How does an antibody grip a surface crowded with acidic side chains? Carboxylates are costly to pull out of water, and at this mostly helical site they are interspersed with nonpolar groups that have quite different needs. The target is an XRE family transcriptional regulator from Enterobacterales, possibly a single domain of it.

Target sequence: MLKSSEVKLAKIIADLAIFLEFTSEELLDPDAAVEAMEQVAAELQLLDDEERSNLANIFIDLSNEYEGDKSEYVRDLPESLGLI

Starting antibody Fv: VH: EVQLVESGGGVVQPGRSLRLSCAASEFNIEFRAIHWVRQAPGKGLEWVALIKGVSGKKYYADSVKGRFTISRDNSKNTLYLQMNSLRAEDTAVYYCARNRGFLRPRRGGMYVWGQGTTVTVSS VL: EIVMTQSPAFMSATPGDKVNISCKASQDIDDILNWYQQKPGEAAIFIIQEASKLRPGISPRFSGSGYGTDFTLTINNIESEDAAYYFCLQTDDYPYTFGGGTKVEIK

Backbone model:
């Protein structure tokens, strides 16, 4: 059973990740954006296997709340962040 | 500065093996998708292999599948290409290249390249 | 495997010319096509992302267009420093595949 707070935190992570990935290079240095996501991935690697699996499922479910490239991006987050 | 430096090239006979290294500096290899690309003398570029950041999923060109293995050692910040059962057509300069797209690798592109290391396979 | 057909294989241009290089994909790849410039003895340089997006630091004389299967790299007001090989690359599906390349020489 997924807790509401876990879903809300995952949504925050997804929305920040979208900002880092989809913001134009004129406004945000893409190397800085990748470095930020490296830190996120590193922290998430501290989760145990069950926690990673739960979070991965939350991201997959959340992907349906987005459209187009953003939905695809959120659906791929589990692999990109090393949750699966 | 961000750099990739290939090494391990040389002259080998057909059927032999060789391991190429790609040492990374100023970034953490664990979190980036990195490609191997080769260029035969007087020919165009050919994509060879990719290892994805974090997950470590690996993809290969059909021409090398089953013979080549991409891998990395995160503690040494180094990418490897193990090349087995080498053939004359594997003769090329081999480049490693860092993908731009940590989170959208399909759309990222290869924007940091090494200088290349030469592999010659001949009798 | 997606086959990328690039033409012409070779062209000669005069400084100030506008040149076009064609890249055709064997199947629809949307805009998931990149362009690279390679000078002899050097690694390639990433110049155009996603068919039309100019990479930072690349001269605005370069532009790209296309969607689906037909793509064009355009070099406006060509200069002697633009003499190089040019390659398209699709990254829509594995294995990733380059076009055969276009050698551009400047007279």
């Amino acid at each position: 059973m997924l807790k509401s707070s876990e879903v809300k935190l995952a949504k925050i992570i997804a929305d920040l990740a979208i900002f880092l990935e989809f913001t134009s290079e004129e406004l945000l240095d893409p190397d800085a954006a990748v470095e930020a996501m490296e830190q996120v991935a590193a922290e998430l690697q501290l989760l145990d296997d069950e926690e990673r699996s739960n979070l991965a499922n939350i991201f997959i479910d959340l992907s349906n709340e987005y459209e187009g490239d953003k939905s695809e991006y959120v659906r791929d987050l589990p692999e990109s962040l090393g949750l699966i | 500065e961000v750099q990739l430096v290939e090494s391990g090239g040389g002259v080998v006979q057909p059927g032999r093996s060789l391991r190429l290294s790609c040492a990374a500096s100023e970034f953490n290899i664990e979190f980036r998708a990195i490609h191997w690309v080769r260029q035969a003398p007087g020919k165009g570029l050919e994509w060879v292999a990719l290892i994805k950041g974090v997950s470590g999923k690996k993809y290969y060109a059909d021409s090398v599948k089953g013979r080549f293995t991409i891998s990395r050692d995160n503690s040494k910040n180094t990418l490897y290409l193990q090349m087995n059962s080498l053939r004359a057509e594997d003769t090329a300069v081999y480049y490693c290249a860092r993908n731009r797209g940590f989170l959208r690798p399909r759309r990222g592109g290869m924007y940091v390249w090494g200088q290349g290391t030469t592999v010659t396979v001949s009798s | 495997e997606i086959v990328m057909t690039q033409s012409p294989a070779f062209m000669s241009a005069t400084p100030g010319d506008k040149v076009n290089i064609s890249c055709k994909a064997s199947q629809d790849i949307d805009d998931i096509l990149n362009w690279y410039q390679q000078k002899p003895g050097e690694a390639a340089i990433f110049i155009i992302q996603e068919a039309s997006k100019l990479r930072p630091g690349i001269s605005p004389r370069f532009s790209g267009s296309g969607y689906g299967t037909d793509f064009t790299l355009t070099i406006n007001n060509i200069e002697s420093e633009d003499a190089a090989y040019y390659f398209c690359l699709q990254t829509d599906d594995y294995p990733y595949t380059f076009g055969g390349g276009t050698k551009v020489e400047i007279k």

Structures and outcomes alike are computed, not measured, with each effect reflecting a model's assessment of the interface. Numbering runs sequentially along each chain, without an antibody scheme. Binder residues are marked heavy or light, and each candidate is compared with the working design, the best so far.

## Candidate 1: heavy 54, 102 and 103

With heavy p.Val54Phe, p.Phe102Ser and p.Leu103Met, the predicted hold on the target is about as firm as at the start. In CDR-H2, heavy Phe54 trades target Leu81 for Val34, Met37, Glu38 and Ser80. In CDR-H3, heavy Ser102 gives up most of the old ring's packing on target Val34 and Met37, while heavy Met103 exchanges target Ser80 for Met37. Gains and losses may cancel, and the swaps are dropped.

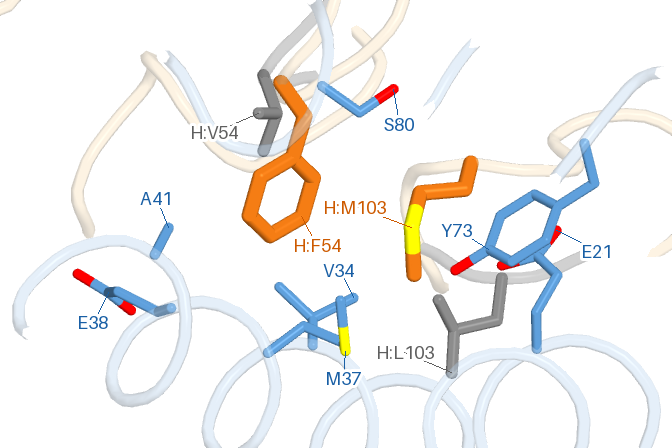
Heavy p.Val54Phe and p.Leu103Met, with old side chains gray, new ones orange, and target residues including Val34, Met37 and Tyr73 blue. These views use one predicted model apiece and draw its polar contacts as dashes; the discussion ignores those that don't recur across predictions.

## Candidate 2: heavy 100

Heavy p.Arg100Glu is predicted to bind more loosely than the working design. The arginine forms a salt bridge with target Glu25, so an acid here probably brings repulsion. No reliable pose emerges to confirm this, and arginine stays.

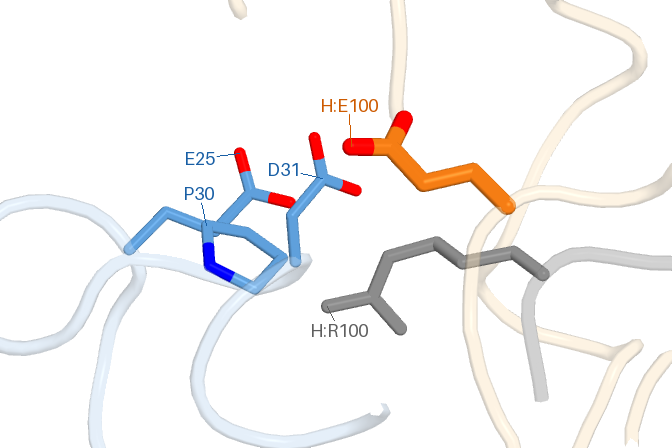
Heavy p.Arg100Glu with target Glu25, Pro30 and Asp31.

## Candidate 3: heavy 54

Following heavy p.Val54Arg, the modelled complex is less stable. Valine rests against target Leu81, whereas the variant cannot be placed with confidence. A long, charged side chain may suit this nonpolar contact poorly, even on an acidic target. Valine remains.

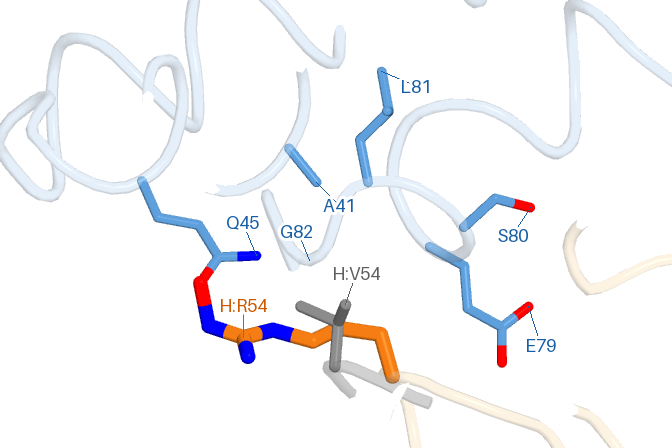
Heavy p.Val54Arg with target Glu79, Ser80 and Leu81.

## Candidate 4: heavy 31

Judged against the working design, heavy p.Phe31Tyr gives a predicted hold that is neither firmer nor looser. This CDR-H1 ring still lies against target Glu38 and now also reaches Ala41, but its hydroxyl makes no hydrogen bond to the target. The swap is not kept.

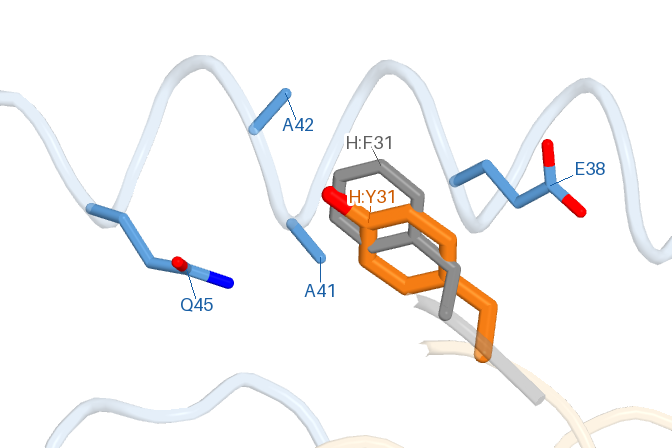
Heavy p.Phe31Tyr with target Glu38 and Ala41.

## Candidate 5: heavy 104

Heavy p.Arg104Pro is expected to bind on a par with the working design. Arginine lies along target Glu21, Phe22 and Tyr73 and pairs with the Glu21 charge; proline instead meets target Asp76 and Glu79. Heavy Arg100 and Arg107 gain salt bridges while heavy Lys57, Arg98 and Arg106 lose theirs. The interface seems to compensate by rearranging, and the working design stands.

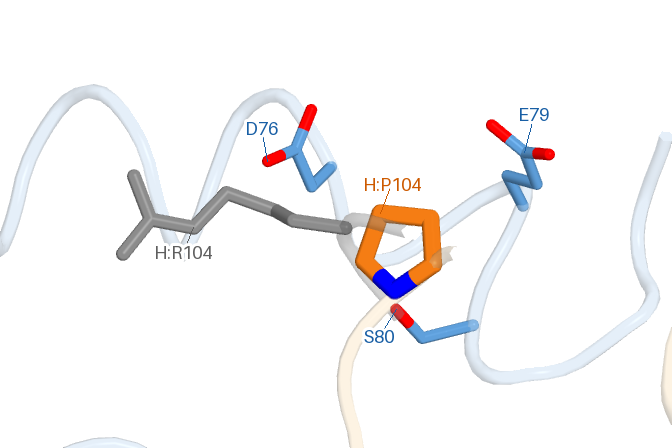
Heavy p.Arg104Pro with target Asp76, Glu79 and Ser80.

## Candidate 6: heavy 54, 58 and 102

After heavy p.Val54Ile, p.Lys58Gln and p.Phe102Met, the computed complex is about equally stable. Heavy Ile54 extends its contact from target Leu81 to Ser80 and Gly82, and heavy position 58 has no lasting contact either way. Heavy Met102 keeps target Met37, loses Val34 and adds a backbone hydrogen bond to Glu21. The new contacts bring no net benefit, so nothing is carried forward.

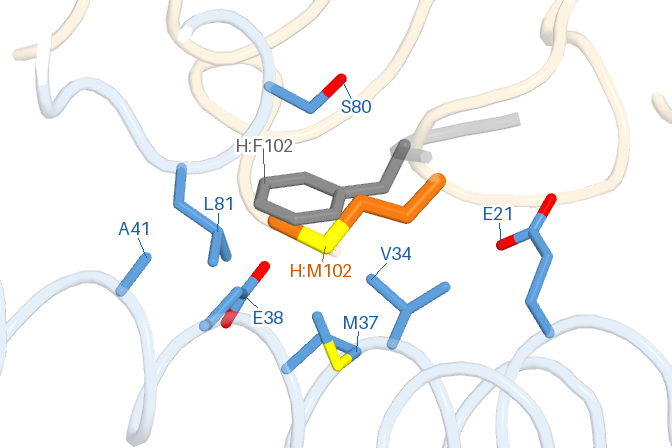
Heavy p.Phe102Met with target Glu21, Val34 and Met37.

## Candidate 7: heavy 32, 53 and 104

Heavy p.Arg32Tyr, p.Gly53Pro and p.Arg104Asn together give a firmer predicted hold. Heavy Tyr32 preserves the packing against target Val34 and adds a hydrogen bond to Asp31. Heavy Pro53, like the glycine before it, makes no steady contact, though it may stiffen CDR-H2. Heavy Asn104 replaces the arginine's packing and salt bridge with a backbone hydrogen bond to target Glu21.

Meanwhile, target Glu79 gains a hydrogen bond from heavy Ser55 and loses its salt bridge to heavy Lys57. No single swap can take the credit, and all three enter the working design.

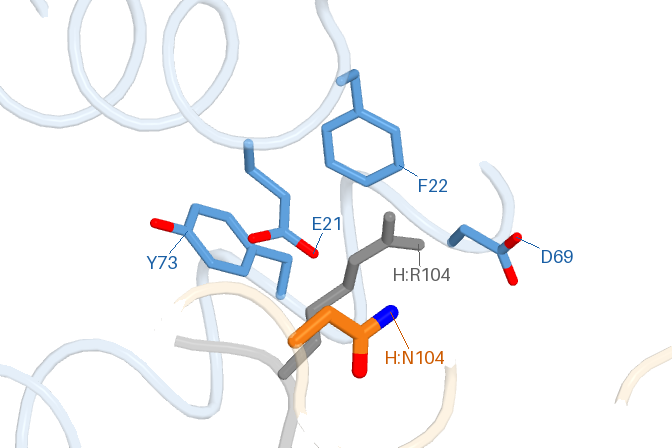
Heavy p.Arg104Asn with target Glu21, Phe22 and Tyr73.

## Candidate 8: heavy 32 and 103, light 55

Combining heavy p.Tyr32Phe and p.Leu103Tyr with light p.Arg55Thr is predicted to loosen binding greatly. The swaps remove the hydroxyl that bonds to target Asp31, alter the residue resting on target Glu21, and delete the CDR-L2 charge paired with target Glu25. With simultaneous changes and no trustworthy pose, the blame cannot be assigned. All are discarded.

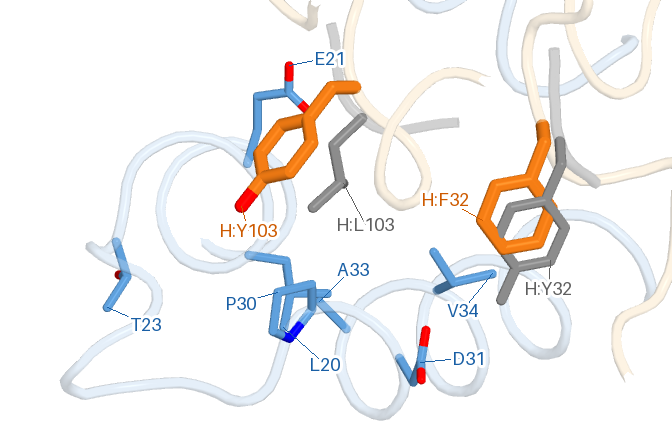
Heavy p.Leu103Tyr and p.Tyr32Phe with target Glu21, Asp31 and Val34.

## Candidate 9: heavy 31

Following heavy p.Phe31Val, the modelled complex is less stable. Valine still touches target Glu38 and adds Val34, but neighbouring heavy Tyr32 loses its hydrogen bond to target Asp31. Since tyrosine is tolerated at heavy 31, an aromatic ring may help seat this loop. Phenylalanine stays.

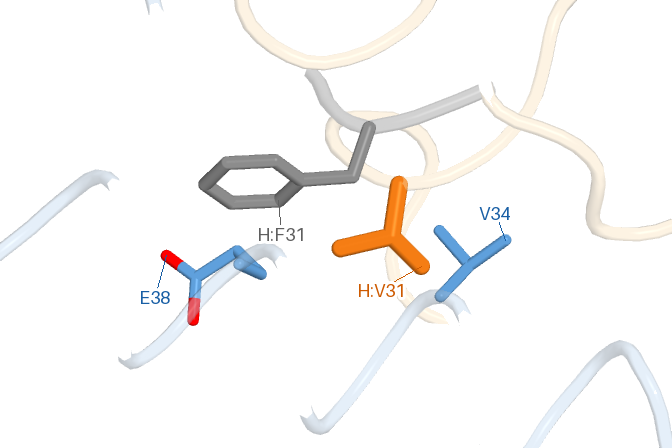
Heavy p.Phe31Val with target Val34 and Glu38.

## Candidate 10: heavy 102

Against the working design, heavy p.Phe102Gly has a far firmer predicted hold. The ring's contact with target Met37 disappears, and glycine only grazes Glu21 and Val34. The gains lie elsewhere: heavy Phe31 reaches target Ala41, and heavy Lys57 recovers its salt bridge to target Glu79.

Less bulk or more backbone freedom may let the loops settle. Serine, also small, brings no such gain in candidate 1, though other swaps cloud that comparison. Glycine is carried forward.

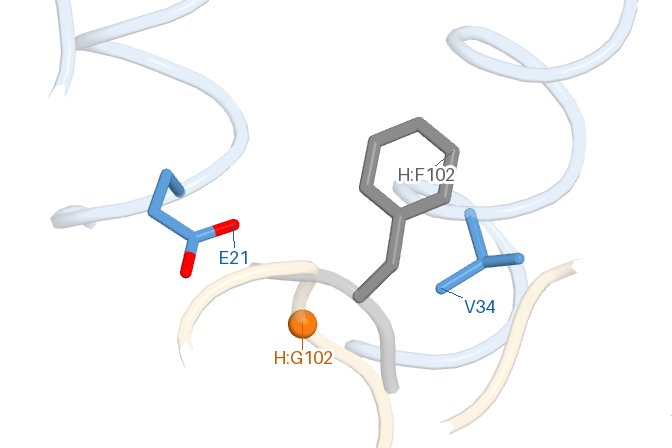
Heavy p.Phe102Gly with target Glu21 and Val34.

## Candidate 11: heavy 104

The reversion heavy p.Asn104Arg is expected to bind more tightly than the working design. Arginine keeps the backbone hydrogen bond to target Glu21, restores the salt bridge to it, and again lies along Glu21, Phe22 and Tyr73. This apparently outweighs a lost bridge between heavy Arg106 and target Asp69. Arginine is adopted, showing why swaps accepted as a group are worth retesting singly.

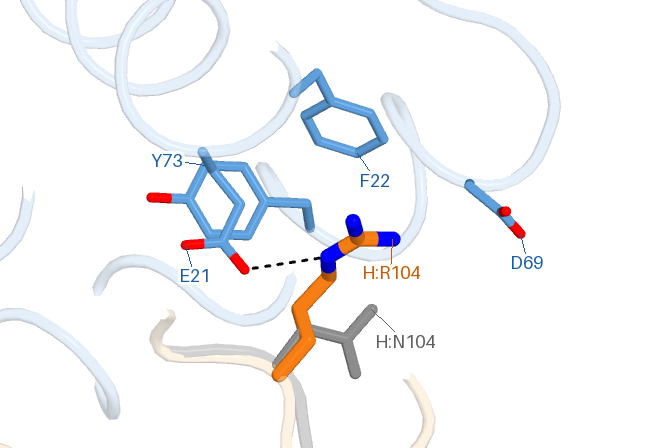
Heavy p.Asn104Arg with target Glu21, Phe22, Asp69 and Tyr73.

## Candidate 12: heavy 101

After heavy p.Gly101Ala, the computed complex is far less stable. Glycine skims target Pro30, Asp31 and Val34, while alanine presses on Pro30. Heavy Asn28 loses contact with target Glu38, and the bridge from heavy Lys57 to target Glu79 breaks. Even a methyl group may be too much for this close approach or for the loop's shape, and glycine is retained.

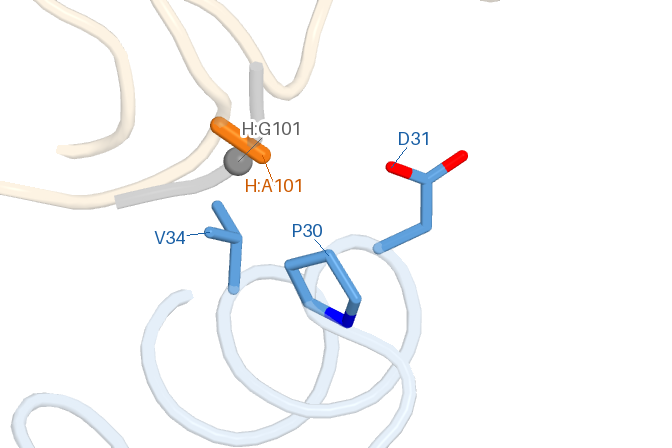
Heavy p.Gly101Ala with target Pro30, Asp31 and Val34.

## Candidate 13: heavy 32

Heavy p.Tyr32Thr leaves the predicted hold much looser. Threonine loses the hydrogen bond to target Asp31 and scarcely reaches Val34. The binder shifts, and heavy Ser55 parts from target Glu79. A hydroxyl alone seems insufficient without the ring's reach and packing surface, so tyrosine stays.

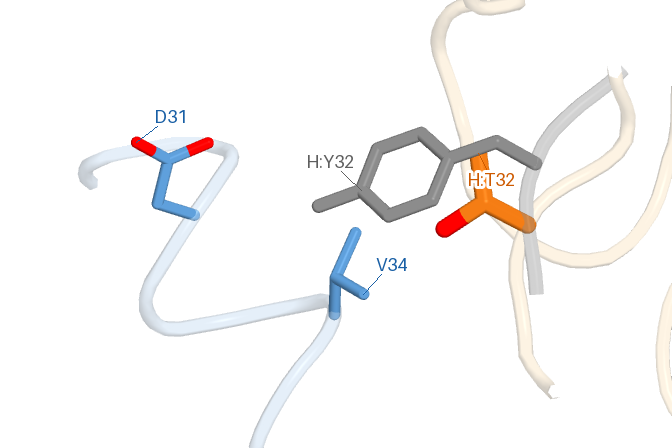
Heavy p.Tyr32Thr with target Asp31 and Val34.

## Candidate 14: heavy 54

Heavy p.Val54Leu is predicted to bind far more loosely than the working design. Valine by now sits against target Ser80, and leucine adds Ala41 and Leu81. However, heavy Phe31 loses target Ala41, heavy Asn28 loses target Glu38, and heavy Lys57 loses its salt bridge. Leucine may gain its contacts at its neighbours' expense, and it is rejected.

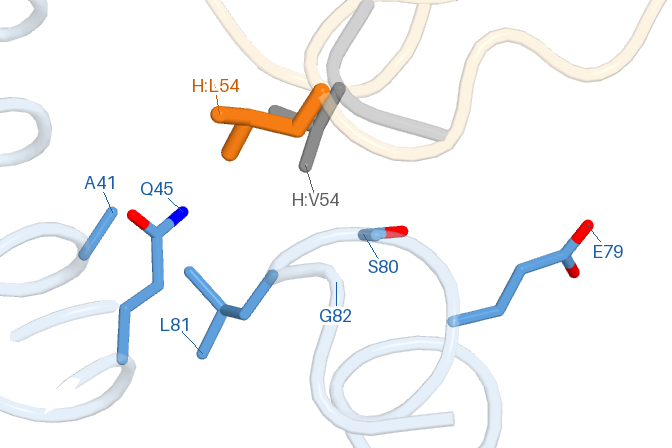
Heavy p.Val54Leu with target Ala41, Ser80 and Leu81.

## Candidate 15: heavy 103

Following heavy p.Leu103Val, the modelled complex is less stable. The backbone hydrogen bond to target Glu21 survives, but the shorter side chain leaves Met37 for Tyr73 and Ser80. Other contacts come and go, including a lost bridge from heavy Lys52 to target Glu79. Reaching target Met37 may matter, and the swap is set aside.

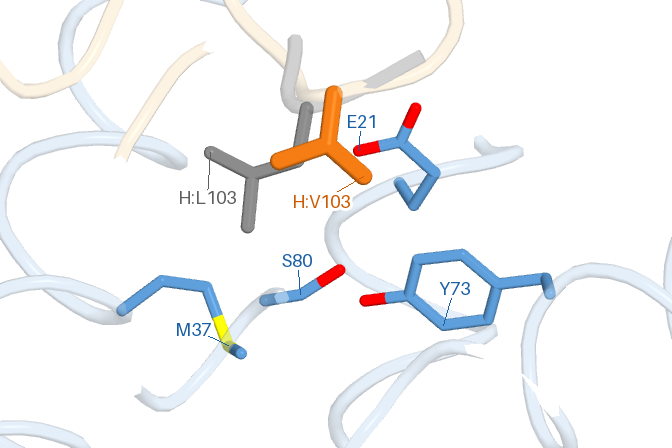
Heavy p.Leu103Val with target Glu21, Met37, Tyr73 and Ser80.

## Candidate 16: heavy 103

Judged against the working design, heavy p.Leu103Phe has a firmer predicted hold. It keeps the backbone bond to target Glu21 and the contact with Met37, and spreads onto Val34 and Ser80. Covering more nonpolar surface plausibly outweighs the lost contact between heavy Asn28 and target Glu38. The swap joins the working design.

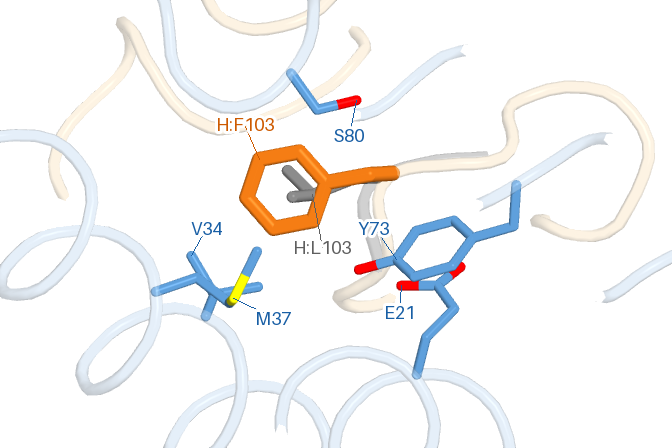
Heavy p.Leu103Phe with target Val34, Met37 and Ser80.

## Candidate 17: heavy 54, 55 and 103

With heavy p.Val54His, p.Ser55Asn and p.Phe103Asn, binding is expected to be far looser. Heavy His54 adds a hydrogen bond to the backbone of target Ser80, but heavy Asn55 loses serine's bond to target Glu79, which also loses its bridge to heavy Lys52. Heavy Asn103 leaves target Val34, Met37 and Ser80 for Tyr73. Polar and nonpolar losses may both contribute, and none of the swaps is kept.

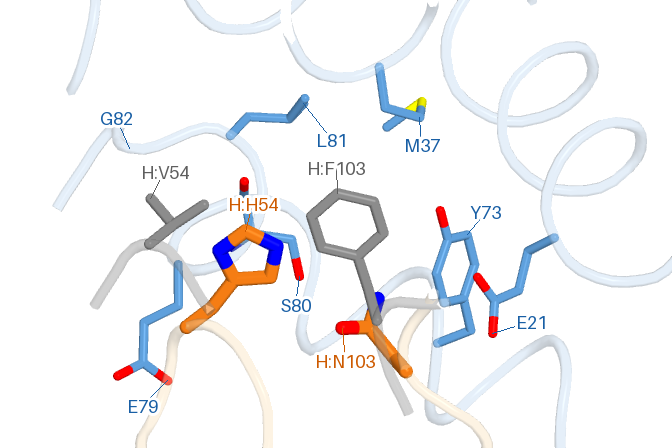
Heavy p.Phe103Asn and p.Val54His with target Met37, Tyr73, Glu79 and Ser80.

## What this target wants

The best design is candidate 16, predicted to bind far better than the start. It carries heavy p.Arg32Tyr, p.Gly53Pro, p.Phe102Gly and p.Leu103Phe, although the proline is never tested alone.

Final sequence: VH: EVQLVESGGGVVQPGRSLRLSCAASEFNIEFYAIHWVRQAPGKGLEWVALIKPVSGKKYYADSVKGRFTISRDNSKNTLYLQMNSLRAEDTAVYYCARNRGGFRPRRGGMYVWGQGTTVTVSS VL: EIVMTQSPAFMSATPGDKVNISCKASQDIDDILNWYQQKPGEAAIFIIQEASKLRPGISPRFSGSGYGTDFTLTINNIESEDAAYYFCLQTDDYPYTFGGGTKVEIK

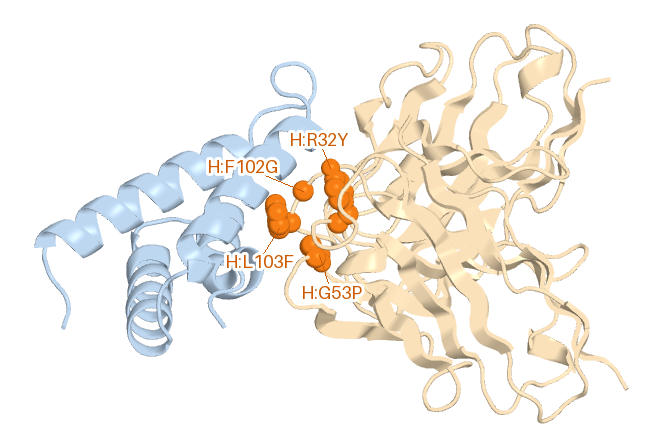
The final complex, with the target pale blue, the binder pale orange, and side chains that differ from the start as orange spheres.

The predictions favor positive charges placed opposite the target's acids. Heavy Arg100 and light Arg55 pair with target Glu25, heavy Arg98 with target Asp31, and heavy Arg104 with target Glu21 and Asp69. Heavy Arg106 and Arg107 meet target Glu72 and Asp69, respectively, while heavy Lys52 and Lys57 join the heavy Ser55 hydroxyl around target Glu79.

Among these charges, they favor aromatic rings at heavy 31, against target Glu38 and Ala41, and at heavy 103, where phenylalanine covers target Val34 and Met37. Tyrosine suits heavy 32, where it reaches target Asp31, and glycine suits heavy 101 and 102.

They argue against an acid at heavy 100, added bulk at heavy 101, and short side chains at heavy 31, 32 or 103. At heavy 54, compact valine is the safest choice: arginine and leucine each weaken predicted binding, and phenylalanine and isoleucine break even but are tested only alongside other swaps.